Engineer: How does the starting minibinder sit on its target, a bacterial ABC-type transport auxiliary lipoprotein component domain-containing protein?

Target: MKKQMMALALLGLLAGCSSAPTQLHYYSLDAEAQQPAAVVAQPQHQLVLKPVSLSGQLDRMSLVYQLEGKELHFAEYHRWAGSLDAQLDQLTLNGLSSRLPGWVVRQDGARKGPVLTISVERFQGRHDGRAVLSGRWRLLTEEGTVLRDVPFQQVRVLPADGYGTLVSELGAGWQQLLDQIAAEVRKGA

Starting binder: MSEKVEIAIRIVEAAGGFFPGFTRRRLAALNLSDAEIDELYDALRDQIDDPDEKAILDDWYDSVR

This is the structural model for those sequences.
């Protein structure tokens, strides 16, 4: 009797586990329309770019979707191709380089020119059909004095459904943020 | 299956799946009854294989029922 009950329980468990999906999807923010970095023969200005900081709620591999009631869904089968912060680092380096002709945008070492930091709080879909980007960016002197301290929030309408559309709108939002940052950097020159 | 539920299923299929945004607004415009919402949910739950999409569908169902 115990063996038959254990066998029936085991068969019930196996039947309950039979419905896994077959495909993982990986997403890149790298748009083919991204402009190549300008060649700078004699730079008049330098900008130091620190690594993008992500909030602890951003899963580095999973796309994030805010459900009703403030619950977050971390997608098991829809993931960033590589870490989100690394993708944003590369987008920011290339995107600011193209927006700031005559500048060298660098991620390393040299202590010349202002320092840019970006902290991302939200980078996600929302239950009401929106893409949400939020966070803060700062522009500092070489010595660490704060020149600008700017919060950002974008709530963007998703024009269609699907994770692909979400990624496209998050990418477009990031490009719009880079426009704003570049404008402020130019003002300080 | 009711006529509104069939229309709703075609809306989801034309969108390429269930996502709470464009599709949710189109479905709201149909003014589905509670019984029609239950019928639609059961049909979509059976058709959708992606667990991430199912989680979004369940969130929608909880919000309208």
């Amino acid at each position: 009797m115990k063996k038959q009950m254990m066998a029936l329980a085991l068969l019930g468990l196996l039947a309950g586990c039979s419905s896994a999906p077959t495909q993982l999807h990986y997403y890149s923010l790298d748009a083919e329309a991204q402009q190549p970095a300008a060649v700078v023969a004699q730079p008049q200005h330098q900008l130091v770019l620190k690594p993008v900081s992500l909030s602890g709620q951003l899963d580095r591999m999973s796309l994030v979707y805010q459900l009703e009631g403030k619950e977050l869904h971390f997608a098991e089968y829809h993931r960033w191709a590589g870490s989100l912060d690394a993708q944003l680092d590369q987008l920011t380096l290339n995107g600011l380089s193209s927006r700031l002709p005559g500048w060298v945008v660098r991620q390393d070492g040299a202590r010349k020119g202002p320092v840019l930091t970006i902290s991302v709080e939200r980078f996600q879909g929302r239950h009401d059909g929106r893409a949400v980007l939020s966070g803060r960016w700062r522009l500092l002197t070489e010595e660490g004095t704060v020149l600008r301290d700017v919060p950002f929030q974008q709530v963007r309408v998703l024009p269609a459904d699907g994770y692909g559309t979400l990624v496209s709108e998050l990418g477009a939002g990031w490009q719009q943020l880079l426009d704003q940052i570049a404008a402020e950097v130019r003002k300080g020159a | 299956m009711s006529e509104k539920v069939e229309i709703a299923i075609r809306i989801v299929e034309a969108a390429g799946g269930f996502f709470p945004g464009f599709t949710r607004r189109r479905l709201a415009a149909l003014n589905l009854s509670d019984a029609e919402i239950d019928e639609l949910y059961d049909a979509l739950r059976d058709q959708i294989d992606d667990p991430d999409e199912k989680a979004i569908l369940d969130d929608w169902y909880d919000s309208v029922r």

Analyst: All structures and binding effects here are computed predictions, not measurements. Binder loop residues F19 and P20 rest on target Y65, while helix 2 hydrogen-bonds to target D161 and forms a salt bridge with target E68. Helix 4 lies along the target's Y65 to H78 stretch. Each variant is compared with the template, the best design so far.

Engineer: What do the mutations F19D, T23E and R24N do?

Analyst: The variant ranks far worse, with no reliable pose. In the template, F19 lies against target Y65 and Y163, T23 hydrogen-bonds to target D161, and R24 pairs with target E68. Adding acids near D161 while removing a ring and a positive charge plausibly spoils that fit.

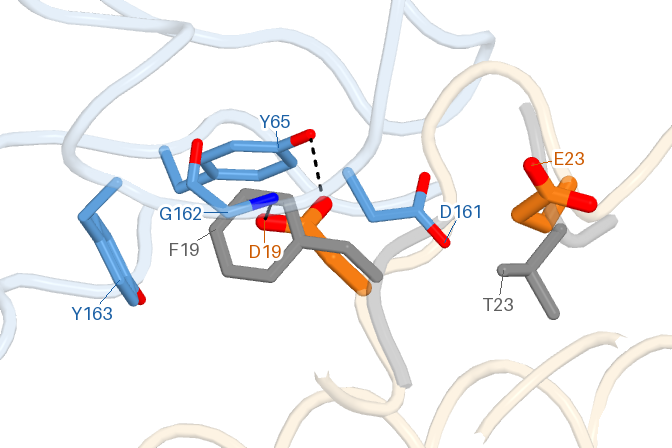
F19D and T23E near target Y65, D161 and Y163, with old side chains gray, new ones orange and target residues blue. Throughout, dashed lines are the polar contacts of just the one model drawn; the text follows the consensus of the predictions, so the two can differ.

Engineer: And F19M, P20R and D59E?

Analyst: These also rank far worse, and the binder's placement is uncertain. The loop's contacts with target Y65 and helix 4's hydrogen bond from D59 to the target E68 backbone are at stake together, so no single cause stands out.

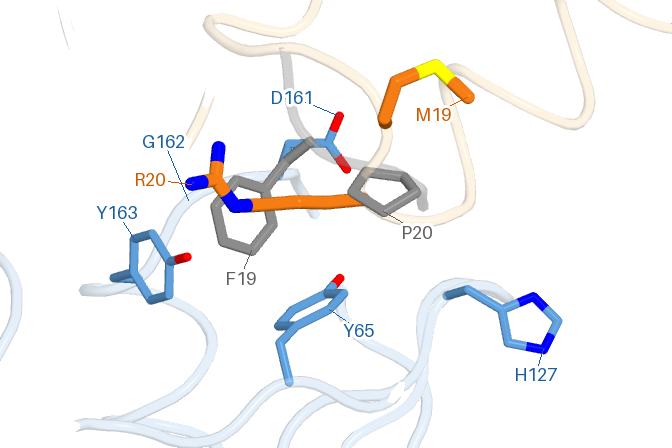
P20R and F19M beside target Y65, H127 and D161.

Engineer: What about D52T with I56R?

Analyst: Far worse again, without a dependable pose. Binder D52 hydrogen-bonds to target H73 and the backbone of E76 and Y77, which threonine may not reach. Arginine brings a charge where I56 offers hydrocarbon to target Y65.

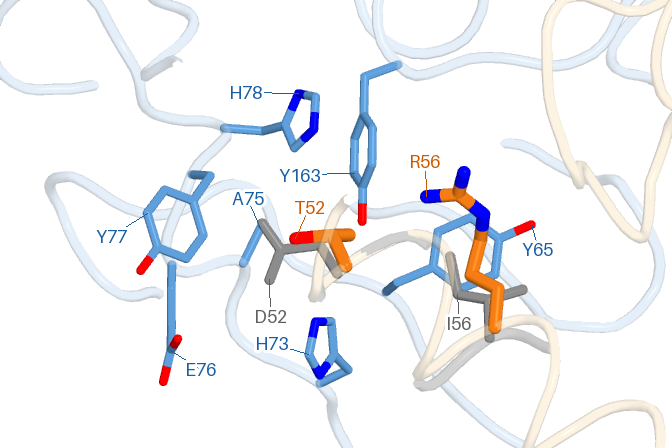
D52T and I56R, overlaid on the template's pose, near target Y65, H73 and E76.

Engineer: How do F22V and A55V fare?

Analyst: The pair ranks better and becomes the template. In helix 2, V22 keeps the backbone hydrogen bond to target D161 and now nestles against that residue as well as A160. In helix 4, V55 extends alanine's contact with target H73 to L67. Compact branched side chains may fit both sites more snugly.

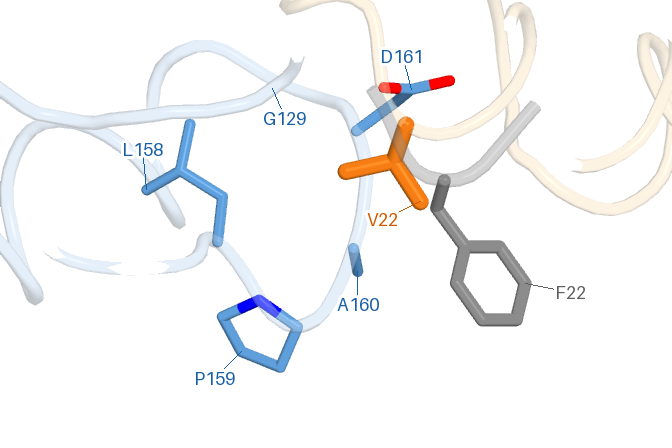
F22V beside target P159, A160 and D161.

Engineer: What happens with G21R, P51I and D52Q?

Analyst: They rank far worse, and no trustworthy pose emerges. Binder G21 lies close to target H127 through G129, perhaps too close for arginine. P51 leans on target T22 and Y77, and a longer, neutral glutamine could upset D52's hydrogen bonds.

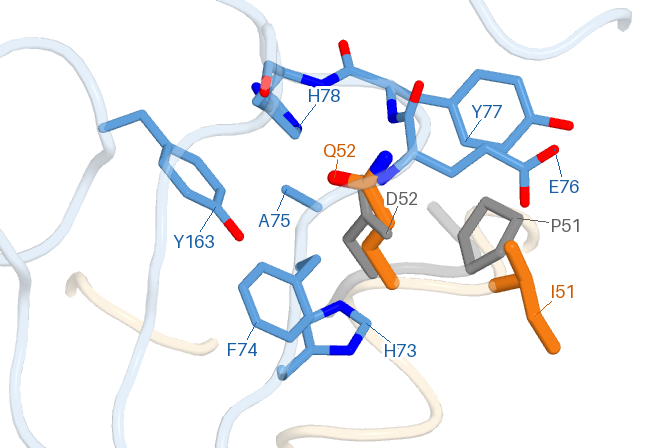
D52Q and P51I, overlaid on the template's pose, near target H73, E76 and Y77.

Engineer: And P20I, E53Q and D62R?

Analyst: This variant ranks better, so all three carry forward. Loop position 20 trades proline's contact with target D161 for isoleucine's with Y65. In helix 4, R62 just reaches target L67 and E71, an acid that should suit arginine more than aspartate. Position 53 has no lasting contact either way. The resulting template has binder F18 against target Y65 and Y163, with F19 only brushing Y65.

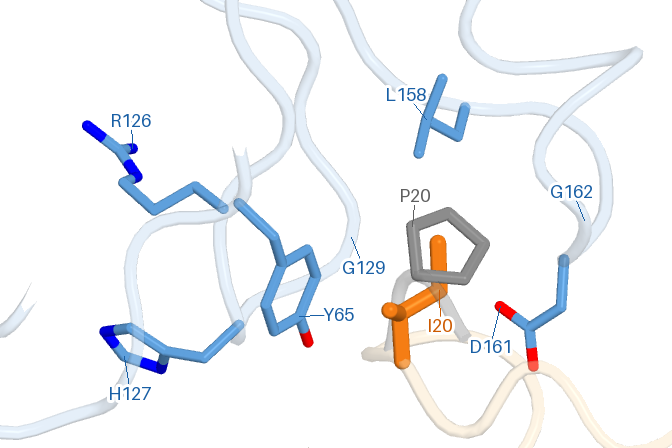
P20I among target Y65, H127 and D161.

Engineer: How about F18L, I20H and V22L?

Analyst: That ranks worse. Binder F18 covers target Y65 and D161 through Y163, whereas leucine only grazes D161. H20 gains a hydrogen bond to target D161 but leaves Y65, and L22 loses valine's contacts. The new bond apparently cannot offset the lost packing.

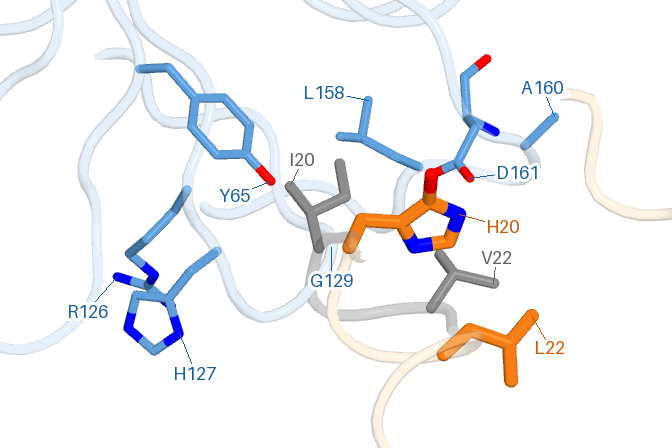
I20H and V22L near target Y65, G129, A160 and D161.

Engineer: What comes of F19Y, I20M and D52N?

Analyst: The result ranks far worse, although Y19 gains contact with target D161 through Y163 and M20 stays on Y65. N52 keeps its hydrogen bonds to target H73 and the E76 backbone, but loses the Y77 backbone bond and the contact with H78. Aspartate's charge and paired acceptor oxygens may matter here, though the mutation is not isolated.

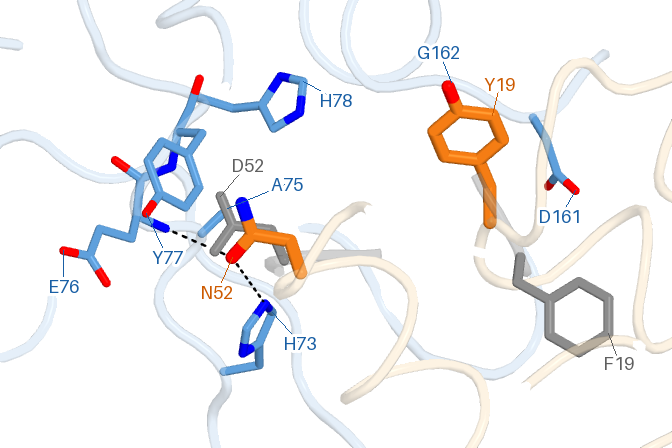
D52N and F19Y with target H73, E76, Y77 and D161.

Engineer: And F18W, V22R and I56L?

Analyst: They rank worse. W18 reaches target H78 but gives up Y65. R22 only skims target P159 and D161, losing the backbone hydrogen bond, and L56 sits more loosely on Y65 than isoleucine. Poorer coverage of that tyrosine is one possible cause.

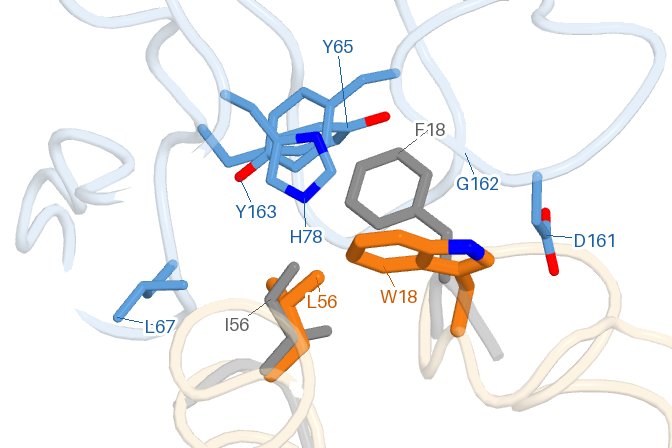
F18W and I56L around target Y65, L67, H78 and Y163.

Engineer: Where do I20Y, G21L and R25Q land?

Analyst: This combination ranks worse. Y20 leaves target Y65 for G129, L158 and D161. The backbone hydrogen bond between binder G21 and target H127 disappears, as does V22's to target D161, suggesting that added bulk displaces the loop. Q25 removes a positive charge near target R130, but any relief is insufficient.

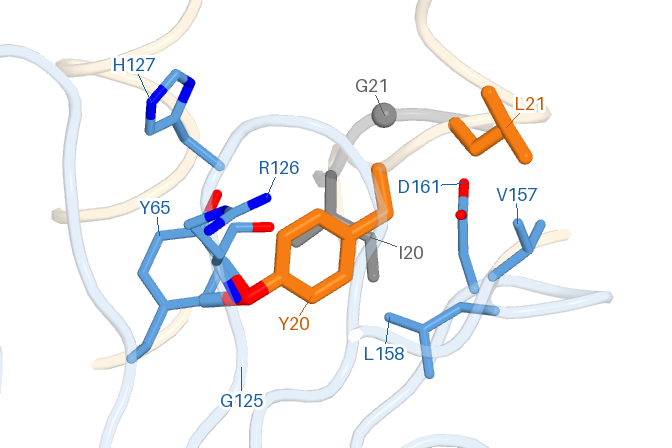
I20Y and G21L near target Y65, H127, L158 and D161.

Engineer: What about G21L with D50R?

Analyst: It ranks far worse, with no convincing pose. Leucine again replaces the glycine bonded to target H127, and arginine replaces a loop aspartate that hydrogen-bonds to target H78. Disturbing both anchors may be too much.

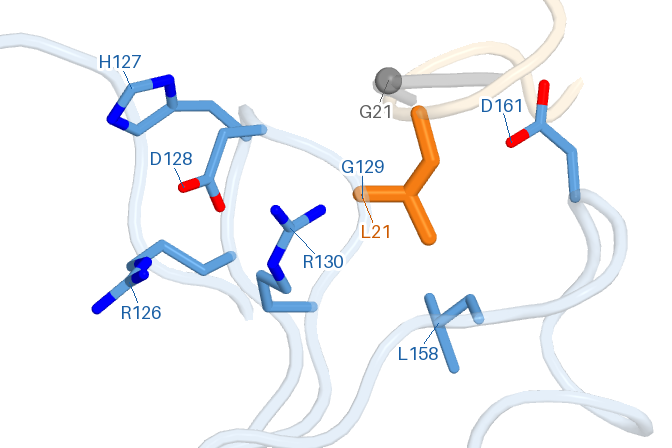
G21L, overlaid on the template's pose, beside target H127, D128 and G129.

Engineer: How do F19V, R26E and I56F compare?

Analyst: They rank better and form the new template. Where I56 meets only target Y65, F56 spans Y65, L67 and Y163, a patch chemically suited to an aromatic ring. That is the likeliest explanation, since V19 gives up only a faint contact and position 26 stays clear of the target, but the three change together.

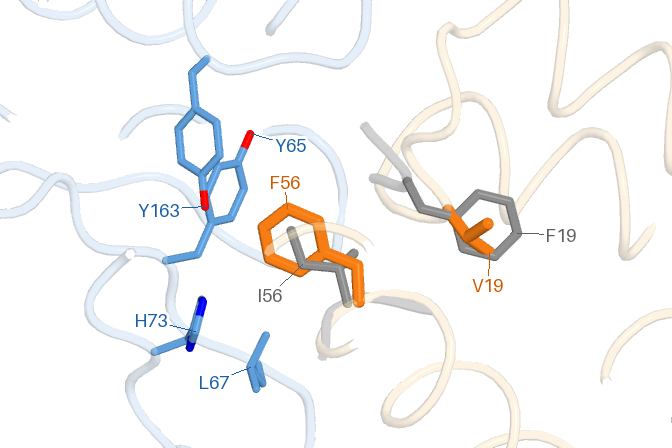
I56F and F19V with target Y65, L67, H73 and Y163.

Engineer: And D50M with V55I?

Analyst: The variant ranks worse, and the pose shifts. M50 loses the hydrogen bond to target H78 and merely brushes target G16, while I55 still rests on target H73. Binder D52 gains a hydrogen bond to target Y163 but loses those to the E76 and Y77 backbone, so D50 may help position it.

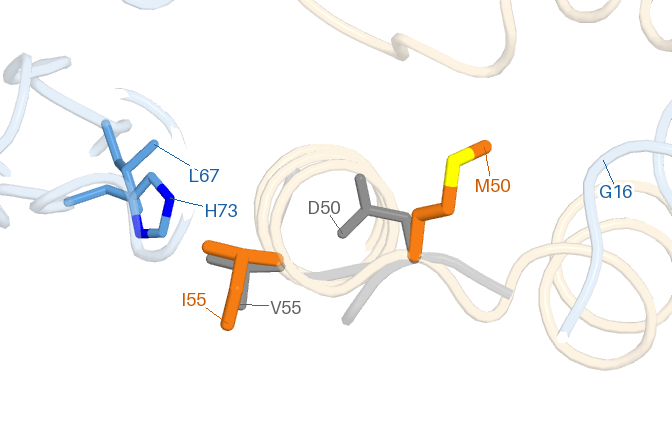
V55I and D50M near target G16, L67 and H73, with the template overlaid on the variant's pose.

Engineer: What do I20P, V22F and V55A give?

Analyst: Restoring these starting residues ranks far worse. P20 gains a backbone hydrogen bond to target Y65, and F22 touches target A160. However, binder F18 comes off target G162 and Y163, G21 loses its bond to target H127, and A55 hardly reaches target H73. The branched residues seem collectively to support the surrounding contacts.

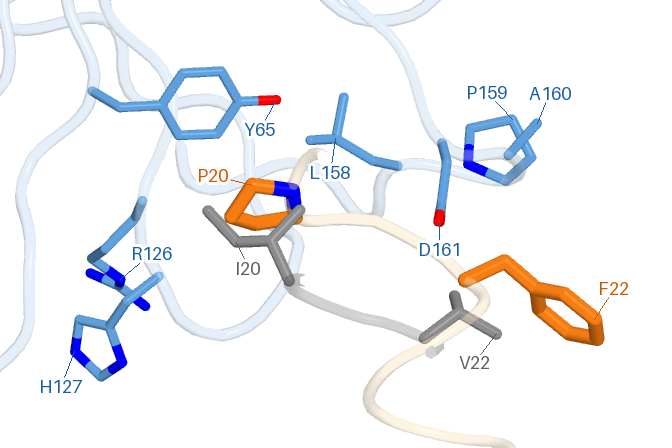
I20P and V22F near target Y65, H127, A160 and D161.

Engineer: And R24E, R25G and P51A?

Analyst: Together they rank far worse. E24 turns the salt bridge with target E68 into a likely repulsion. G25 loses arginine's hydrogen bond to the target D128 backbone and may destabilize helix 2. A51 keeps contact with target Y77 but not target T22.

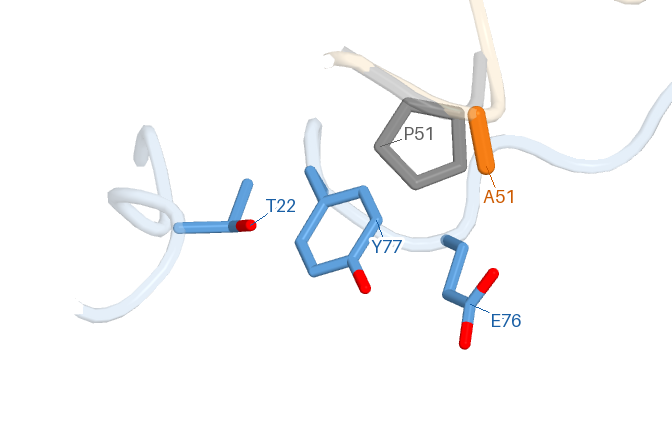
P51A beside target T22, E76 and Y77.

Engineer: Which design is best overall?

Analyst: The template carrying F19V, P20I, F22V, R26E, E53Q, A55V, I56F and D62R. It ranks far better than the start, with a confidently predicted interface in which R62 forms a salt bridge with target E71.

Final binder: MSEKVEIAIRIVEAAGGFVIGVTRRELAALNLSDAEIDELYDALRDQIDDPDQKVFLDDWYRSVR

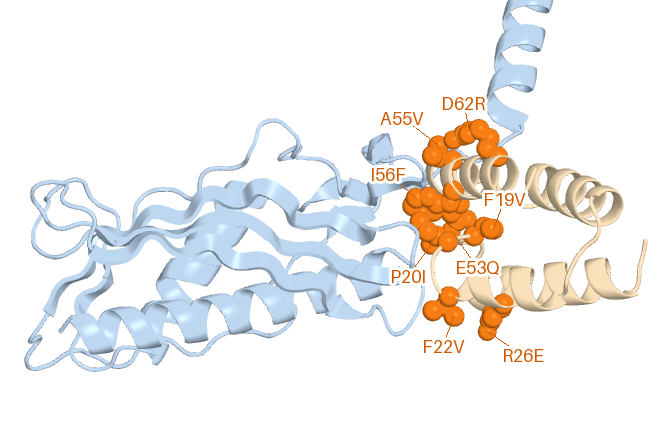
The final complex, with the target pale blue, the binder pale orange and side chains that differ from the start as orange spheres.

Engineer: So what does this target want from a binder?

Analyst: The predictions favor hydrophobic cover for target Y65, L67, H73 and Y163, supplied by binder F18, I20, V55 and F56. They favor glycine at binder position 21 and compact valine at 22, letting the backbone bond to target H127 and D161, with T23 also engaging D161.

On the polar side, they favor binder D50 and D52 at the target's H73 to H78 segment, with P51 against Y77. Binder R24 and R62 complement target E68 and E71, while D59 bonds to the E68 backbone.

They suggest avoiding bulk at binder positions 21 and 22, replacement of D50 or D52, and acids at 23 or 24. Because the mutations come in groups, each single-position preference remains an inference.